# Designing a minibinder against a mycobacterial DNA-binding protein

The target is a DNA-binding protein from Mycobacterium.

Target sequence: MSDVEYKKPLPRPTETDQPHWEGLKRHQVLVQRCDDCQTWLWYPRQMCSNCTSFALSWTEVDPTGTIYSFTTQHHATGSKFDSELPYSVAVVELDAAPEVKLVGPVNNVTPEEIHIGQRVRGTFLDATPEVTFLHFEPTDTESDT

Starting binder sequence: DFEKEFEILAELVLMLFRSRPINFSGDNAKFKMIVYHGGKEEEIEVTATKEAFENKNYEKIEQAVKKVIKKILKNQ

The two are predicted to dock like this:
């Protein structure tokens, strides 16, 4: 792991979202769910947005789902990125909790292959001993709606 | 809901800038990308300044991205 190049993308967890980041270090995706009304919550909060309950639990979800939206950067003038182009980021709608849409880079895909509805799975990038990021990649199965 | 869609699309585009370092070769950089949402493809361009990043003033690029995302959602 190169420690010189990781100055800018590192997150600064808050008290409210810290459990999500701790879960990622264990390669678990944790999302809040209200114990009283069963609403899934994302972004993390202290109170249920549906029923105002404070009884929220961090629940492990399988990080599989489908691409809901995505963006591909194909060009920049006046700057240079460390990674190769094209570069894609997706909004992924989770199978386990469709109300929850997680955002992350998509690896192992070309611009011609990436598409709305594409099945993806979460992968974990252990960037530092204290920070792991959630990325995505296509599953082994072809379009599997 | 519009507000939820707005927030998630803004985060989608902002993740491009937050997930990689930016190495400016001059005072400004222009970033072209295609956003795929709601069955449509929208090409957008975002301009970032070296001065804003050096002064840790990310608000300008965030506002520019949010303005473009509002336009995309209203044209649905």
């Amino acid at each position: 792991m190169s420690d010189v190049e990781y100055k800018k993308p590192l997150p600064r967890p808050t008290e409210t979202d810290q459990p999500h980041w701790e879960g990622l270090k264990r390669h678990q995706v944790l999302v809040q769910r209200c114990d009283d009304c069963q609403t899934w919550l994302w972004y993390p909060r202290q109170m249920c947005s549906n029923c105002t309950s404070f009884a929220l639990s961090w629940t492990e979800v399988d990080p599989t789902g489908t691409i809901y939206s995505f963006t591909t950067q194909h060009h920049a003038t006046g700057s240079k990125f460390d990674s190769e182009l094209p570069y894609s980021v997706a909004v992924v709608e989770l199978d386990a909790a469709p109300e929850v849409k997680l955002v992350g880079p998509v690896n192992n895909v070309t611009p011609e292959e990436i598409h709305i509805g594409q099945r993806v799975r979460g992968t974990f990038l252990d960037a530092t001993p204290e920070v792991t990021f959630l990325h995505f990649e296509p599953t082994d199965t072809e379009s599997d709606t | 809901d519009f507000e939820k869609e707005f927030e998630i699309l803004a985060e989608l585009v902002l993740m491009l800038f937050r997930s990689r370092p930016i190495n400016f070769s001059g005072d400004n950089a222009k970033f072209k990308m295609i956003v795929y949402h709601g069955g449509k493809e929208e090409e957008i361009e975002v301009t970032a300044t070296k001065e804003a990043f050096e002064n840790k003033n990310y608000e300008k690029i965030e506002q520019a991205v949010k303005k473009v995302i509002k336009k995309i959602l209203k044209n649905q």

All structures and binding effects here are computed predictions, not experimental findings.

## The loop after the first helix

The starting binder is our first template, the best design so far. Per the model, swapping R to I at position 20 probably lowers affinity sharply. In this binder loop, R20 hydrogen-bonds to the target's Q73 and lies against F81 and Y87. Isoleucine still touches Q73 and F81 but cannot form that bond or reach Y87, and the binder's S19 also loses its bond to Y87. The site seems to prefer a polar side chain.

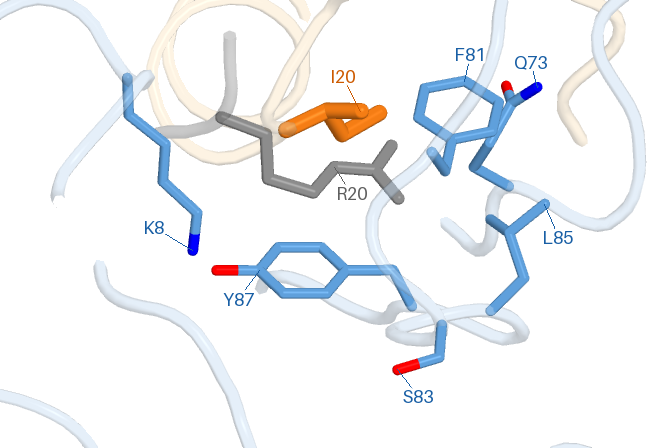
R to I at position 20 near the target's Q73, F81 and Y87, with the old side chain gray, the new one orange and target residues blue. Only one of the repeated predictions is pictured each time, with dashes for its possible hydrogen bonds; some don't hold up in repeat predictions, and the text doesn't count them.

Engineered into the template, F to Y at position 24 greatly loosens predicted binding. Either ring only grazes the target, yet the binder's N23 and S25 each lose a hydrogen bond to the target backbone, at K80 and G78 respectively. Perhaps the added hydroxyl disturbs the loop shape that positions these neighbors.

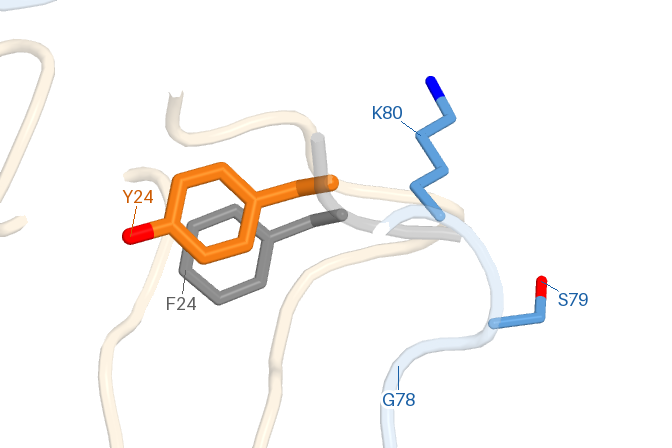
F to Y at position 24, beside the target's G78, S79 and K80.

## The helix face and the neighboring strand

The design with L to I at position 12, F to K at position 31 and Y to F at position 58 is predicted to engage the target far less strongly than the template. The model cannot place it reliably, so there are no new contacts to read. In the template, the binder's helical L12 sits against target strand residues S69 to T71 and V89 to V91, while its strand residue F31 covers Q73, A76, S79 and F81. Disturbing either could be costly, but we cannot separate these swaps from the one at Y58, which has no stable contact.

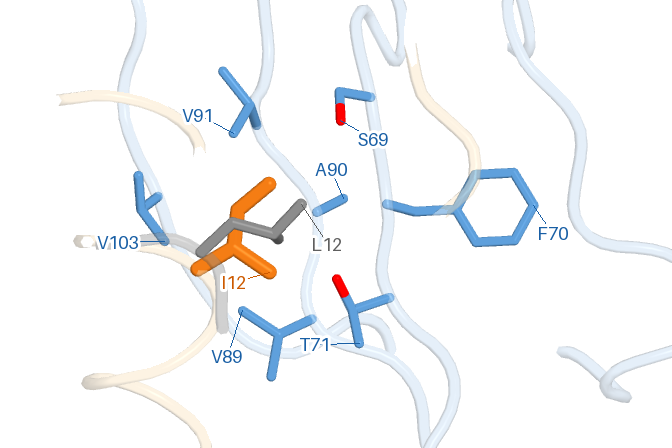
L to I at position 12, with the target's S69 to T71, V89 to V91 and V103.

What G to N at position 26, N to K at position 28 and K to L at position 32 do to modelled binding is weaken it greatly. The binder's positions 26 and 28 lose their faint contact around the target's G78. Position 32 keeps its backbone bond to the target's H74 but not H75, and the binder loop loses backbone pairing with G78 and K80. Glycine permits unusual turns, so its removal may contribute, though no swap is isolated.

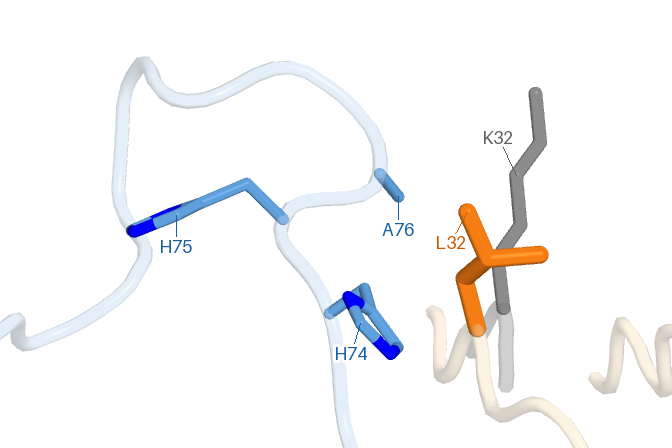
K to L at position 32, beside the target's H74, H75 and A76.

As a result of E to L at position 5, I to A at position 8 and L to N at position 12, predicted affinity decreases steeply. Along the binder's first helix, L5 touches the target's Y68 without the former hydrogen bond, and A8 offers V91 less surface. N12 gains hydrogen bonds to the target's T71 and V89, while the binder's I34 loses its bond to T71. The new bonds plausibly fail to repay burying an amide on a largely nonpolar patch, although all three swaps could matter.

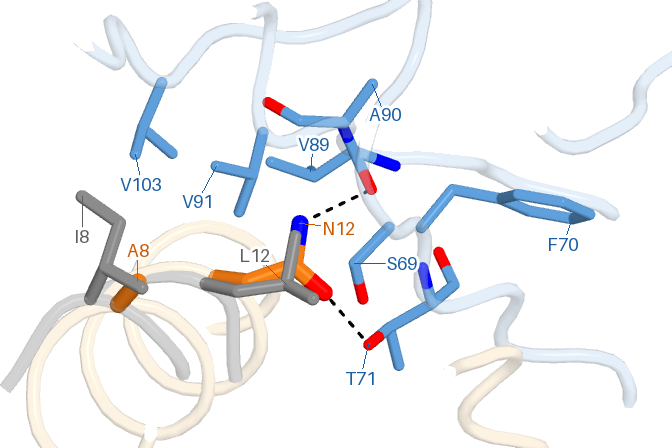
L to N at position 12 and I to A at position 8, near the target's T71, V89 and V91.

Per the model, L to Y at position 16 probably lowers affinity. The binder's helical L16 rests on the target's T71, Q73, Y87 and V89. Tyrosine keeps all but T71, and the binder's R20 loses Q73 and F81, suggesting that the ring crowds its neighbor.

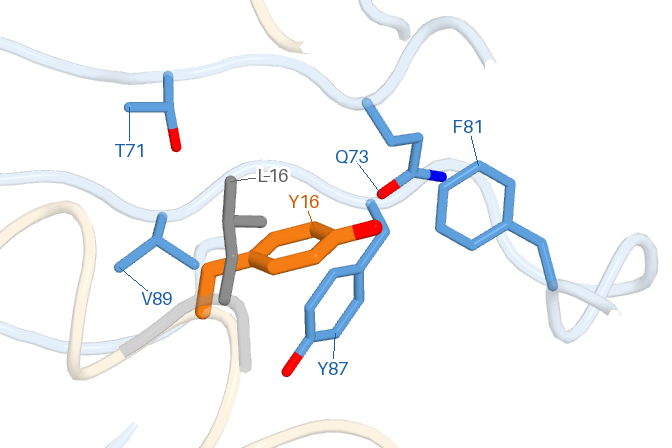
L to Y at position 16, among the target's T71, Q73, F81, Y87 and V89.

Introduced into the template, L to V at position 12 loosens predicted binding considerably. Valine still meets the target's T71, V89 and V91 but no longer reaches S69, F70 or A90. Being nonpolar is apparently not enough: the side chain also needs length.

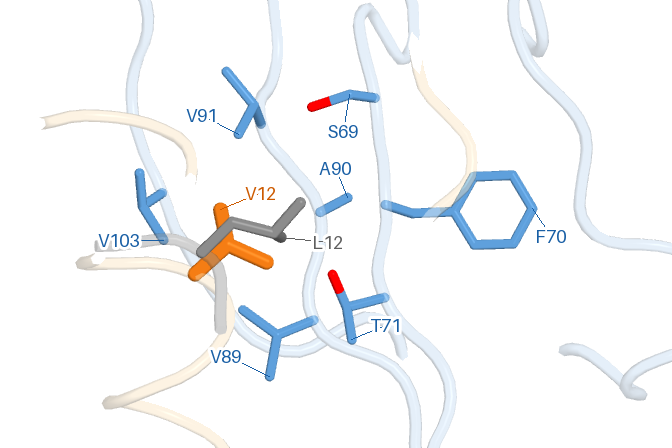
L to V at position 12, facing the target's S69 to T71 and V89 to V91.

The design with L to M at position 12 engages the target more strongly than the template does, according to the model. Methionine touches the same target residues as leucine, so the contacts alone do not explain the gain. Its longer, unbranched chain may fit the patch more snugly. This design becomes the template.

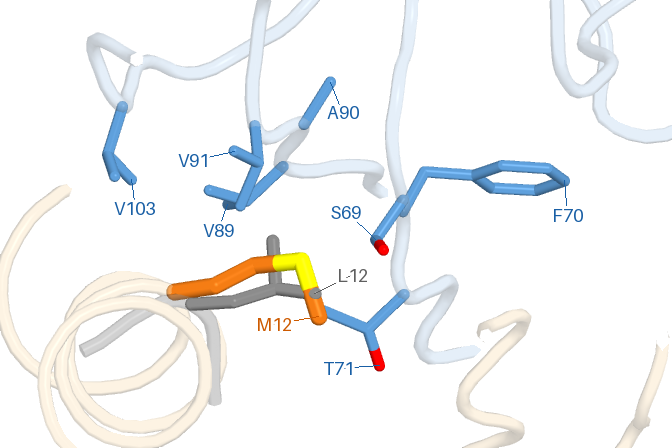
L to M at position 12, against the target's S69 to T71 and V89 to V91.

Together, E to L at position 5, V to L at position 13 and K to F at position 32 greatly weaken modelled binding. No trustworthy arrangement of the complex emerges. In the template, the binder's E5 hydrogen-bonds to the target's Y68, which a leucine side chain cannot do, while V13 skims T71 and K32 lies along T72 to H75. The cause remains unassigned.

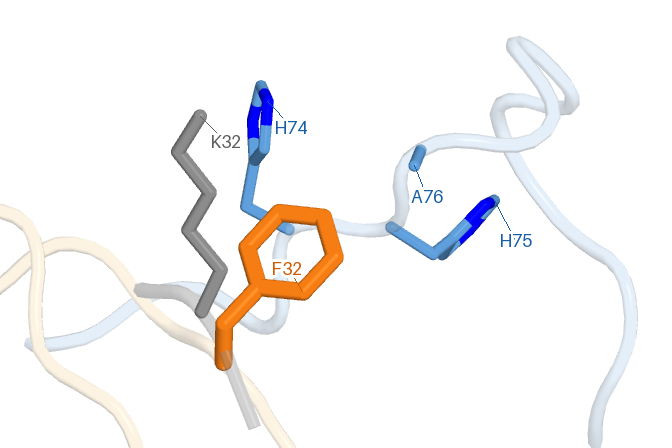
K to F at position 32, near the target's H74, H75 and A76.

## The loop and the start of the strand

As a result of F to E at position 24, predicted affinity decreases. Glutamate loses the ring's light contact with the target's G78 and S79, and the binder's N23 and S25 lose their backbone pairing with K80 and G78. Tyrosine also disturbed this loop, which suggests that phenylalanine helps hold its shape.

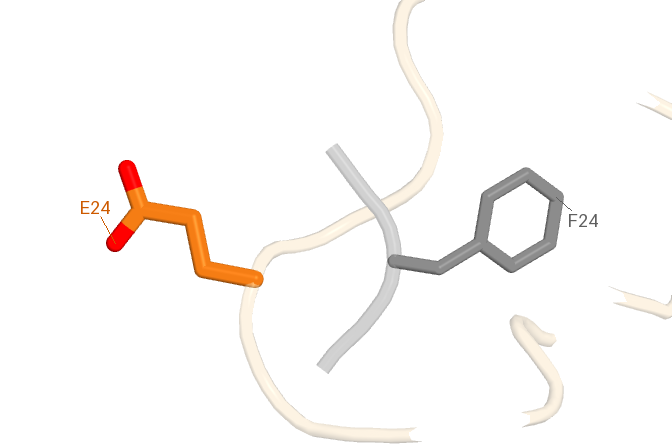
F to E at position 24, with the old binder overlaid on the new pose and no target residue near enough to draw.

Per the model, combining R to Q at position 20, K to Q at position 30 and F to V at position 31 probably leaves affinity about the same. In this template, the binder's R20 forms a salt bridge with the target's D82 and touches Y87, whereas Q20 rests against Q73. Position 30 loses its backbone bond to the target's T77, and position 31 trades A76 for a faint touch on Q73. New contacts from the binder's helix to the target's Y43, T71 and T72 may compensate. The template is unchanged.

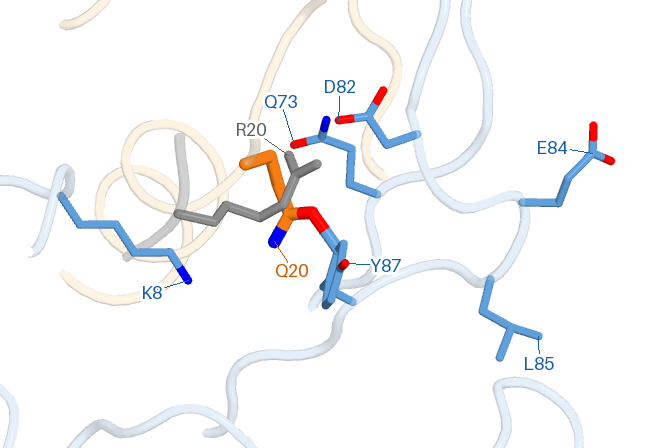
R to Q at position 20, near the target's Q73, D82 and Y87.

Engineered into the template alone, K to Q at position 30 roughly preserves predicted binding. Both residues pair with the target's T77 through the backbone, which plausibly makes the side chain secondary. The swap is not carried forward.

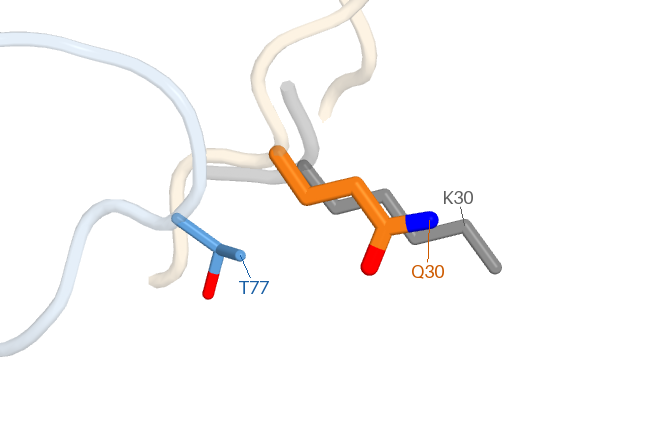
K to Q at position 30, beside the target's T77.

## Along the helix and the paired strand

The design with E to D at position 5, I to L at position 8 and I to T at position 34 is predicted to engage the target more strongly than the template. The binder's D5 keeps the hydrogen bond to the target's Y68, and L8 keeps Y43, V91 and K101 while giving up V103. T34 retains the backbone bonds to the target's T71 and T72 and adds a hydrogen bond to H74. Threonine suits a strand and supplies a hydroxyl, an appealing explanation, but no swap is tested alone. All three enter the template.

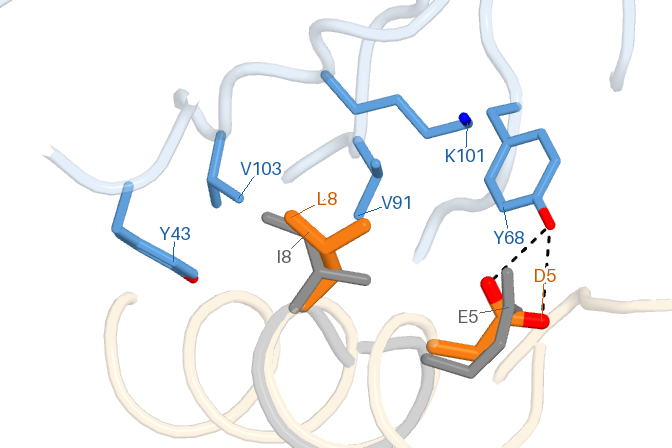
I to L at position 8 and E to D at position 5, with the target's Y43, Y68, V91, K101 and V103.

What L to K at position 16, F to Y at position 24 and K to D at position 30 do to modelled binding is weaken it severely. The binder's K16 hydrogen-bonds to the backbone of the target's Y87 but abandons T71, Q73 and V89. D30 stays paired with the target's T77, while the binder loop loses its bonds to G78 and K80. Y24 was damaging on its own earlier, and a charge at the formerly nonpolar position 16 may add to the cost.

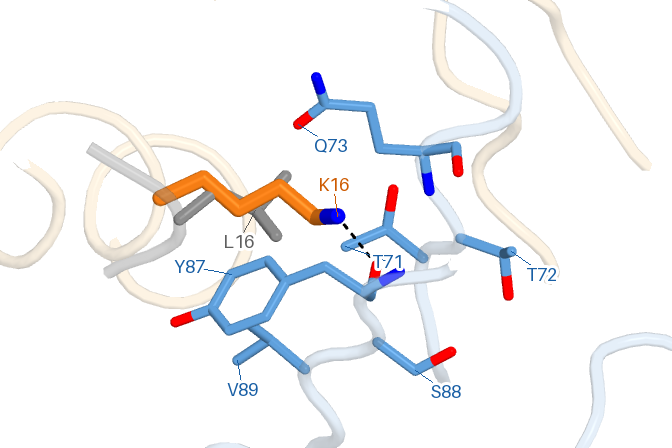
L to K at position 16, near the target's T71, Q73, Y87 and V89.

As a result of E to R at position 7, K to P at position 32 and M to P at position 33, predicted affinity decreases. The binder's R7 touches the target's Y43, as E7 does. Position 32 loses its backbone bonds to the target's H74 and H75, and position 33 now only brushes T71 to Q73. Proline lacks a backbone NH and fits poorly in paired strands, making these two swaps likely, though unproven, causes.

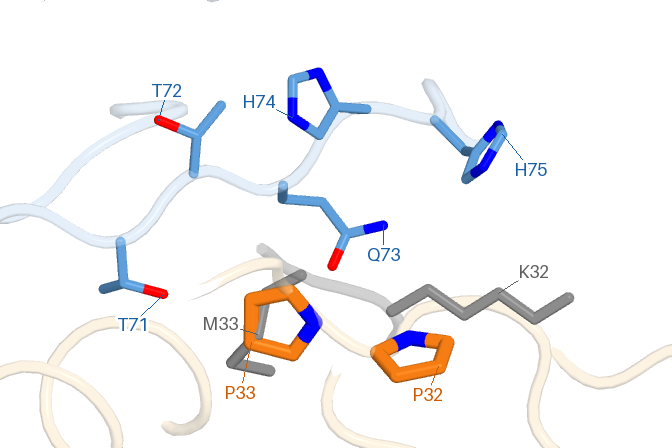
M to P at position 33 and K to P at position 32, along the target's T71 to H75.

Per the model, E to R at position 7, L to I at position 8 and R to S at position 18 probably lower affinity together. The binder's R7 stays on the target's Y43, I8 exchanges Y43 for V103, and S18 meets P9 where arginine had no stable partner. The binder shifts, losing hydrogen bonds to the target's G78, K80 and Y87. We cannot tell which swap drives the movement.

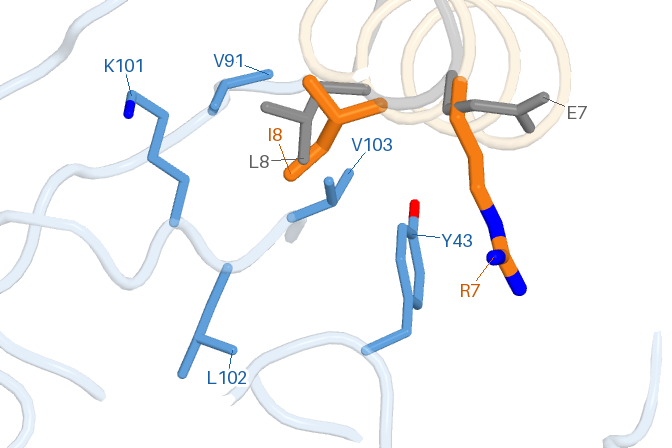
L to I at position 8 and E to R at position 7, near the target's Y43, V91, K101 and V103.

## What this target wants from a binder

The best design carries E to D at position 5, I to L at position 8, L to M at position 12 and I to T at position 34. It is predicted to bind far better than the starting binder, with a confidently modelled interface.

Final binder sequence: DFEKDFELLAEMVLMLFRSRPINFSGDNAKFKMTVYHGGKEEEIEVTATKEAFENKNYEKIEQAVKKVIKKILKNQ

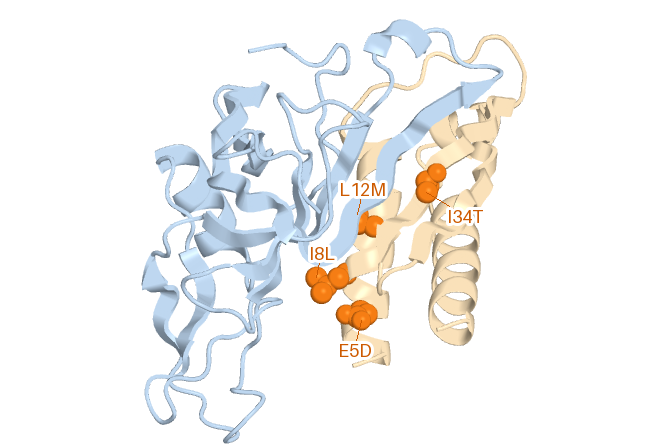
The final complex, with the target pale blue, the binder pale orange and side chains that differ from the start as orange spheres.

The predictions favor a nonpolar helix face, formed by binder positions 8, 12, 15 and 16, over the target surface around T71, V89, V91 and V103. Position 12 does best with long, flexible methionine and poorly with short valine. Position 16 prefers leucine to bulky tyrosine. At the margins, the favored design has polar side chains: the binder's D5, S19, R20 and T34 hydrogen-bond to the target's Y68, Y87, Q73 and H74, respectively.

The predictions also favor keeping the backbone pairing between binder positions 30 to 36 and the target's F70 to T77, although position 30 accepts lysine or glutamine. Keep F24, which appears to support the loop bonds to the target's G78 and K80. Avoid isoleucine at position 20 and, on the less certain evidence of combined swaps, prolines in the strand or polar side chains at positions 12 and 16.